User: The target is a HEAT repeat domain-containing protein from Rothia: MGEELKRVVAYKLLSADRDTVIDGLMEMVFAVGDVTWVSEQLCEQADSADTGVSSLAITCFGHLAQLHQQVGDTSRIFQLLRDKHRSPVPDIRGAAEDAMEDISVFMGIDLRKK

The starting design is an 86-residue minibinder: GRIELKESSKEQARRILIEEFRAPPENAERVVDALESADPKKRKRSLKKLVFYTEFTRSLSPEVRERIQRFLGELSEEVQREAAKQ

Predicted starting complex, target first:
């Protein structure tokens, strides 16, 4: 069951159709229980040239924080979010802000240096 | 403290998460529990994420999306009313 779902999601993430990629992102966050695997997929999609896809992928780290109280490799993911929080693109900054807020609320970890 | 939502509201939220968003039951329970959290930030973020999920789940038919959106509006009002009793 879990491996079949990963294959289905992986196919969706490779699609040229934006809506199919978005469906894959949402499906894996909710239904795939392997947080490490999901986090790796999100990291790849966070660098998508399609800002609609990349901003959603970044936001999905907040979904992982809510659903699983973890986001994957914290060193890698926290640095990714800090980098995206400094992006010149408003949608990317906003997605990083949302994810950081979720991590603060659901995991008790403040990613912003004070 | 924690707020207490109607059981029918919680049951409907669980059903939406499981049937429409395909969340495992245990993940659905965590989301619903956060709506009743003593921490108002958890309640607010949980509601915001349900709205987000409804907007971004492209496979929803327009009729199902509208029904869910209407329910989430009612749920938000219930959370606010119960929070005001604190």
């Amino acid at each position: 069951m879990g491996e079949e779902l990963k294959r289905v999601v992986a196919y969706k993430l490779l699609s040229a159709d934006r809506d199919t990629v978005i469906d894959g992102l949402m499906e894996m966050v909710f239904a795939v229980g392997d947080v490490t695997w999901v986090s790796e997929q999100l990291c790849e999609q966070a660098d998508s040239a399609d800002t609609g896809v990349s901003s959603l992928a970044i936001t999905c780290f907040g979904h992982l924080a809510q659903l699983h109280q973890q986001v994957g490799d914290t060193s890698r993911i926290f640095q990714l979010l800090r980098d995206k929080h400094r992006s010149p693109v408003p949608d990317i900054r906003g997605a990083a802000e949302d994810a950081m807020e979720d991590i603060s609320v659901f995991m008790g970890i403040d990613l912003r240096k004070k | 403290g924690r707020i207490e939502l109607k059981e029918s509201s919680k049951e409907q939220a669980r059903r939406i998460l499981i049937e429409e968003f395909r969340a495992p039951p245990e993940n659905a329970e965590r989301v619903v529990d956060a709506l009743e959290s003593a921490d108002p930030k958890k309640r607010k973020r949980s509601l915001k994420k349900l709205v987000f999920y409804t907007e971004f789940t492209r496979s929803l038919s327009p009729e199902v999306r509208e029904r869910i959106q209407r329910f989430l509006g009612e749920l938000s009002e219930e959370v606010q009313r119960e929070a005001a009793k604190q």

Where does it sit?

Advisor: On a mostly helical target surface, with hydrophobic M26 and F30, polar H63 and Q66, and acidic D98 and D102 near V105 and F106. The binder's third helix makes most of the contacts. All structures and binding effects here are computed predictions, not measurements.

User: Each round is compared with the template, the best design so far. What does R30->N do in binder helix 2?

Advisor: Predicted affinity rises, and N30 enters the template. Arginine hydrogen-bonds to the backbone of target L67, whereas asparagine only grazes L67 and Q69 in this model. These contacts don't explain the gain.

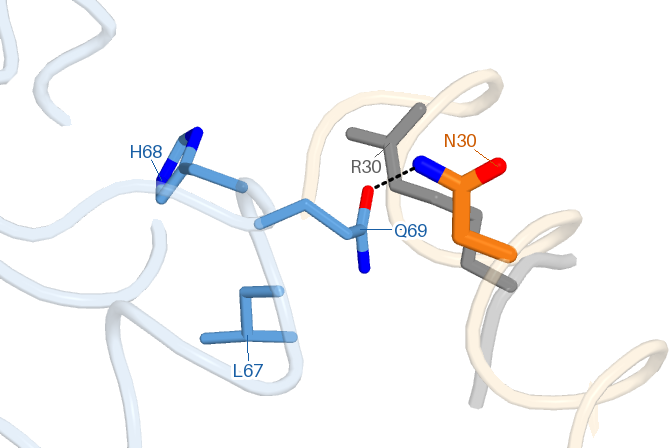
R30->N near target L67, H68 and Q69, with the old side chain gray, the new one orange and target residues blue. The close-ups each come from a single predicted structure, whose polar contacts are dashed; the discussion ignores those that don't recur across predictions.

User: And R22->G/N27->P/F56->V?

Advisor: This comes out ahead in the prediction, and all three changes carry forward. Glycine in the binder's loop gives up a salt bridge to target E27 but removes a positive charge near K12, possibly easing repulsion. Proline trades a hydrogen bond to target H68 for packing against L67 and H68, while valine keeps contact with M26. No single change can be credited.

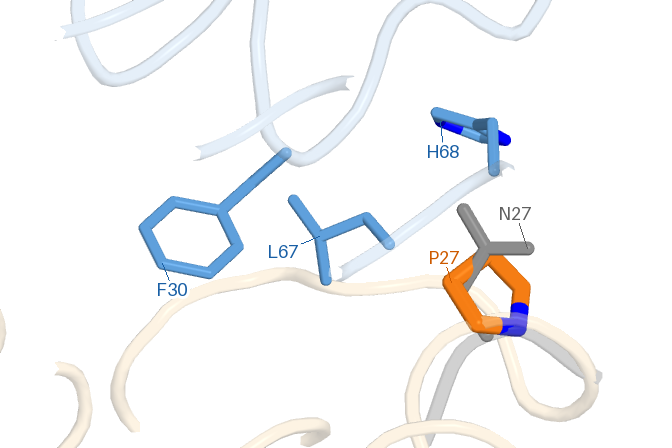
N27->P beside target F30, L67 and H68.

User: What about A23->L/N30->R/V31->T?

Advisor: The predicted effect is negative, so the template stays. Leucine settles against target F30, but threonine loosens contact with Q66. In the current template, binder N30 hydrogen-bonds to both target Q69 and the L67 backbone; arginine keeps only the backbone bond.

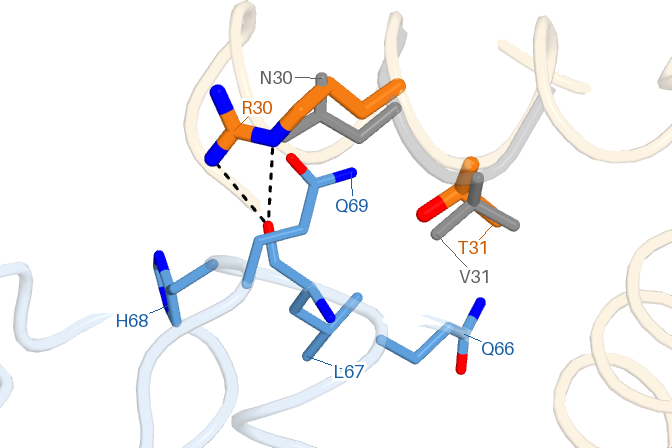
N30->R/V31->T with target Q66, L67, H68 and Q69.

User: How does R45->Q/S46->F/F52->V fare in helix 3?

Advisor: Predicted affinity falls sharply. In the template, binder R45 pairs with target D102, S46 hydrogen-bonds to target Q66, and F52 rests against target L56 and H63. The variant cannot be placed reliably, so its contacts are unknown.

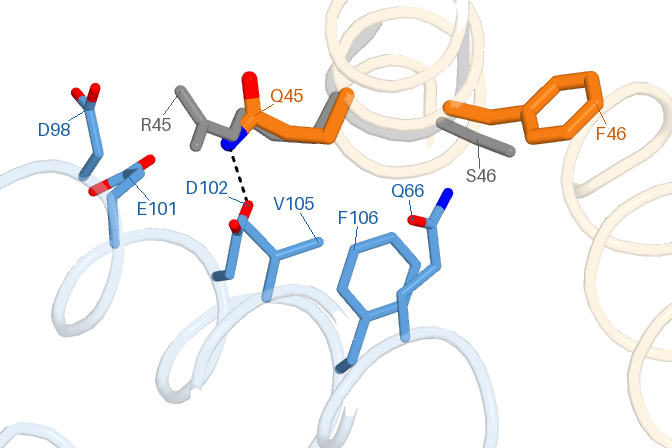
R45->Q/S46->F with target Q66, D98, D102 and F106.

User: What if R45->M is the only change?

Advisor: Predicted affinity is much lower. Methionine still lies against target E101, V105 and F106, but lacks the salt bridge to D102 and the hydrogen bond to the D98 backbone. This suggests the acidic patch needs arginine's charged tip as well as its long stem.

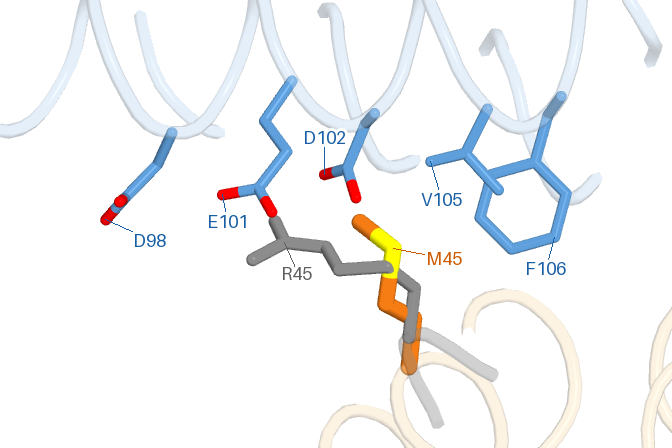
R45->M among target D98, E101, D102, V105 and F106.

User: And K41->R/K49->R/F52->Y, in the same helix?

Advisor: It comes out behind in the prediction. Binder R41 gains packing against target V105. R49 keeps the salt bridge to target D102 but hydrogen-bonds to Q66 instead of H63, and tyrosine shifts from target H63 toward T59. Binder Y53 also loses its bond to target Q66.

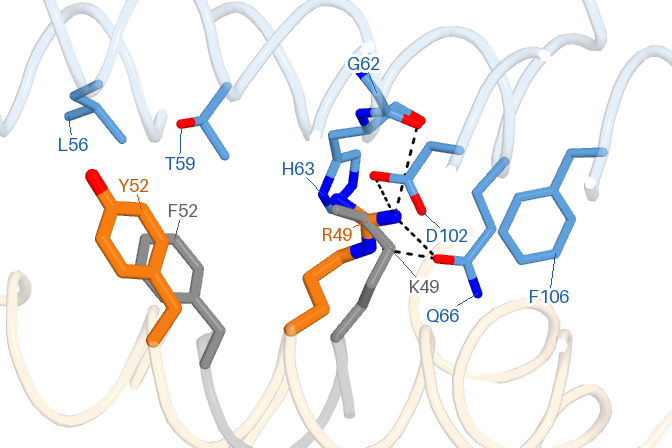
K49->R/F52->Y near target L56, T59, H63, Q66 and D102.

User: What happens with P27->F/R45->W/K49->S?

Advisor: The predicted effect is strongly negative, with no trustworthy placement of the binder. The changes remove both side chains that form salt bridges with target D102, a plausible cause, though replacing the proline against L67 and H68 may also matter.

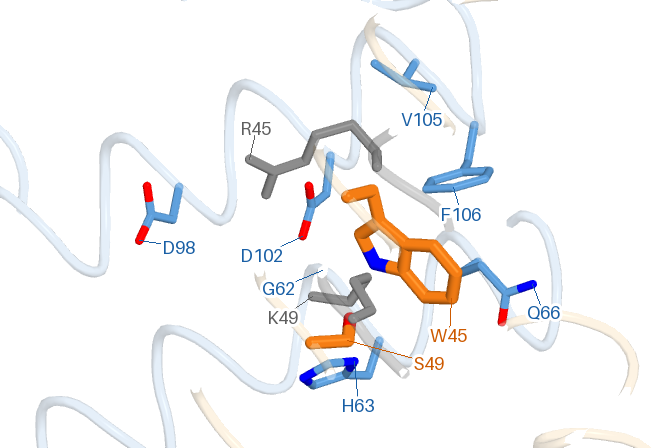
R45->W/K49->S with target H63, Q66, D98 and D102.

User: How about N30->F?

Advisor: Predicted affinity falls steeply. The new ring leans on target Q69 but cannot make asparagine's hydrogen bonds to Q69 and the L67 backbone. Packing seems a poor substitute at this edge of the site.

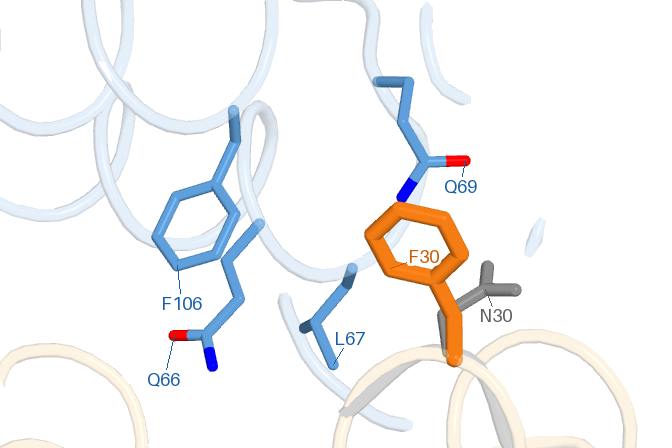
N30->F beside target Q66, L67 and Q69.

User: And K41->Y?

Advisor: This lands far behind in the prediction. Lysine only brushes target V105, and tyrosine finds no lasting contact. Binder Y53 loses packing against target Q66, but the contacts don't readily explain so large a drop.

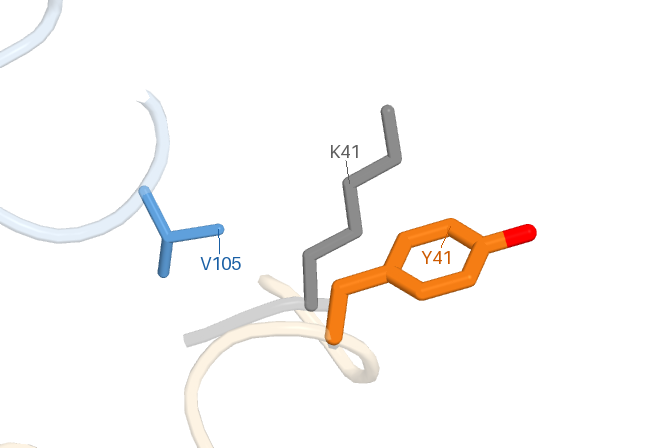
K41->Y near target V105.

User: What does F21->Q/V31->L/Y53->E do?

Advisor: Predicted affinity is far lower, and the binder's position becomes uncertain. In the template, F21 in helix 1 and Y53 in helix 3 both cover target F30, while binder V31 meets target Q66. Swapping both rings for polar side chains probably strips away hydrophobic packing, though the effects aren't separable.

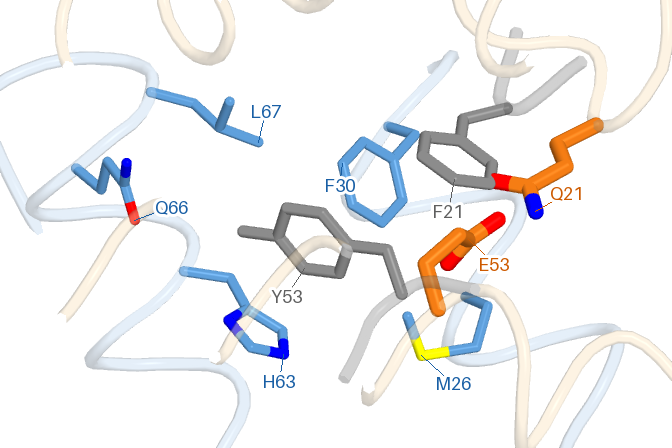
F21->Q/Y53->E with target M26, F30, H63 and Q66.

User: What about N30->T/K41->M/S46->Q?

Advisor: It has a large negative predicted effect. Threonine loses the hydrogen bonds to target L67 and Q69, methionine hardly reaches V105, and glutamine preserves serine's bond to Q66. Farther away, binder R58 loses its contacts with target D19 and D23, so several losses may contribute.

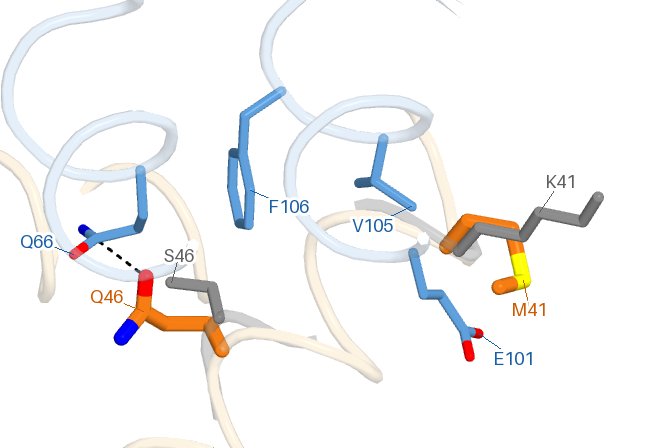
K41->M/S46->Q near target Q66, E101 and V105.

User: And K49->R by itself?

Advisor: Predicted affinity falls a long way. Arginine keeps the salt bridge to target D102 and the bond to H63, and adds one to Q66. However, binder Y53 loses both its bond and its packing with target Q66. The broad tip on arginine's long chain may crowd that neighbor, even though the charge is conserved.

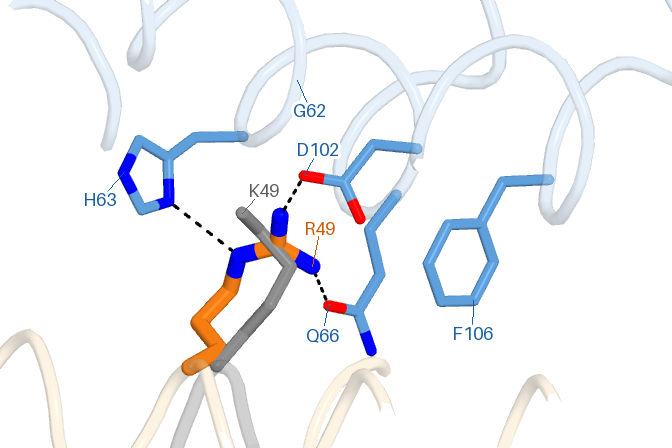
K49->R among target H63, Q66 and D102.

User: How does R45->N/Y53->A/V56->A do?

Advisor: It comes out far behind in the prediction, and the binder docks differently. Asparagine scarcely reaches the target's acidic patch, binder A53 loses the ring's broad packing, and A56 meets target F30 instead of M26. Together, the shorter side chains seem unable to hold the original arrangement.

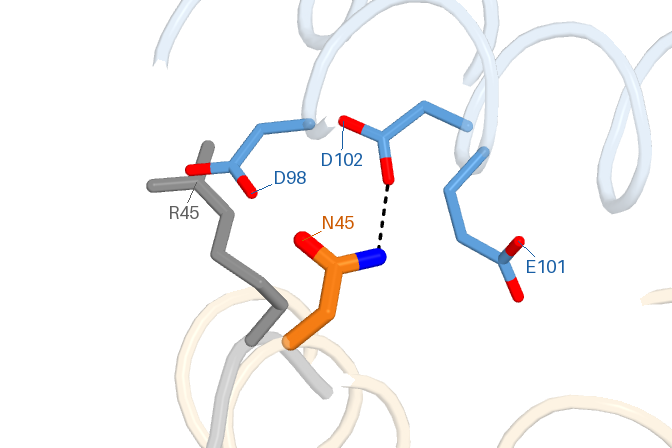
R45->N near target D98, E101 and D102, with the old binder laid onto the new pose.

User: And F52->H?

Advisor: Predicted affinity is about unchanged, and the template keeps F52. Histidine gives up packing against target L56 but stays against H63 and hydrogen-bonds to it, while binder R58 loses its salt bridge to target D23. Gains and losses may roughly cancel.

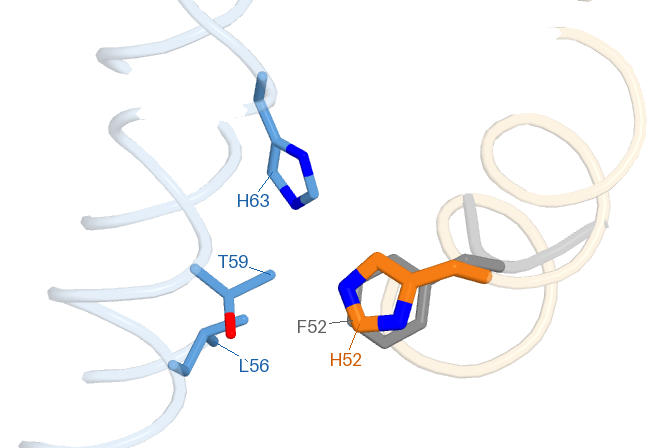
F52->H beside target L56, T59 and H63.

User: What comes of K49->H/Y53->W/R58->H?

Advisor: Predicted affinity is higher, and this becomes the template. Binder H49 replaces the salt bridge with hydrogen bonds to target D102 and Q66. Tryptophan's larger ring spans target F30, H63 and L67, bonding to H63 instead of Q66. In the binder's loop, H58 nestles against target D19, I22 and D23, exchanging a salt bridge to D23 for a hydrogen bond. Rings that both pack and hydrogen-bond may suit this mixed surface, but no change is isolated.

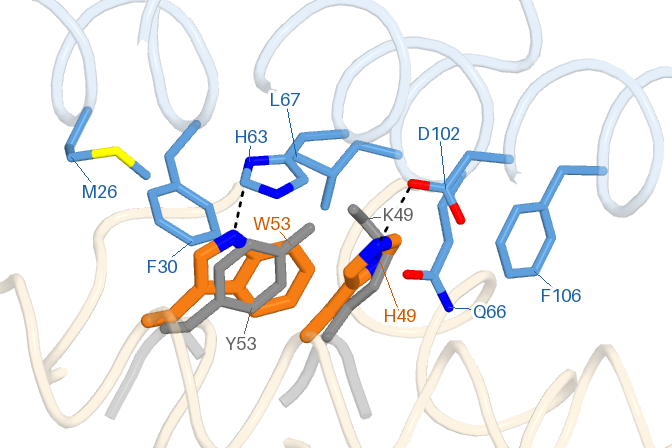
K49->H/Y53->W among target F30, H63, Q66, L67 and D102.

User: And V31->H in helix 2?

Advisor: The predicted effect is negative, so V31 stays. Histidine adds a hydrogen bond to target Q66, where valine only packs. But binder N30 loses its bond to the target L67 backbone, and H49 its packing against target D102, suggesting the larger side chain unsettles its neighbors.

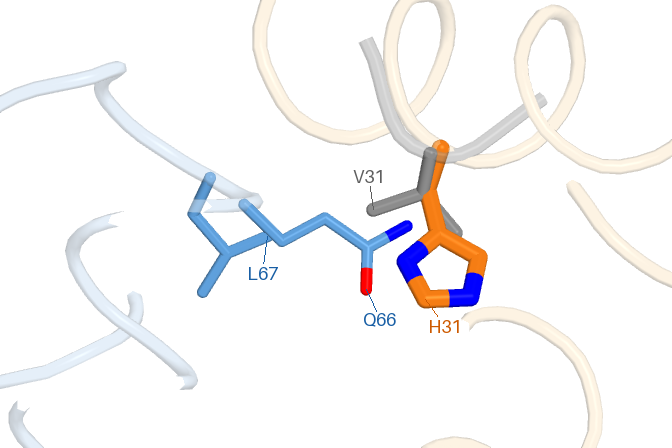
V31->H beside target Q66 and L67.

User: Which design is best overall?

Advisor: The one combining R22->G/N27->P/R30->N/K49->H/Y53->W/F56->V/R58->H, with predicted affinity far higher than at the start: GRIELKESSKEQARRILIEEFGAPPEPAENVVDALESADPKKRKRSLKHLVFWTEVTHSLSPEVRERIQRFLGELSEEVQREAAKQ

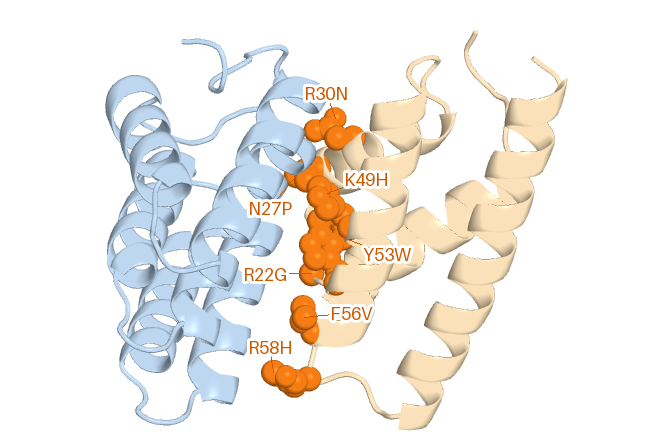
The whole final complex, target pale blue and binder pale orange, with side chains that differ from the start as orange spheres.

User: What does this target want from a binder?

Advisor: The predictions favor arginine at binder position 45, pairing with target D102 while lying across V105 and F106, and asparagine at 30, within bonding reach of the target L67 backbone. Single changes support both. They also favor binder H49, W53 and H58 as a set, combining packing with hydrogen bonds to target Q66, D102, H63 and D23.

Around these, binder F21 and V56 cover target F30 and M26, and compact P27 and V31 sit against target Q66 through H68. Binder position 52 accepts phenylalanine or histidine.

The predictions disfavor losing the charge at binder 45, phenylalanine at 30, histidine at 31, tyrosine at 41 and arginine at 49, as well as the combinations that remove the ring at 53. An added hydrogen bond is no guarantee of higher predicted affinity when neighboring contacts give way.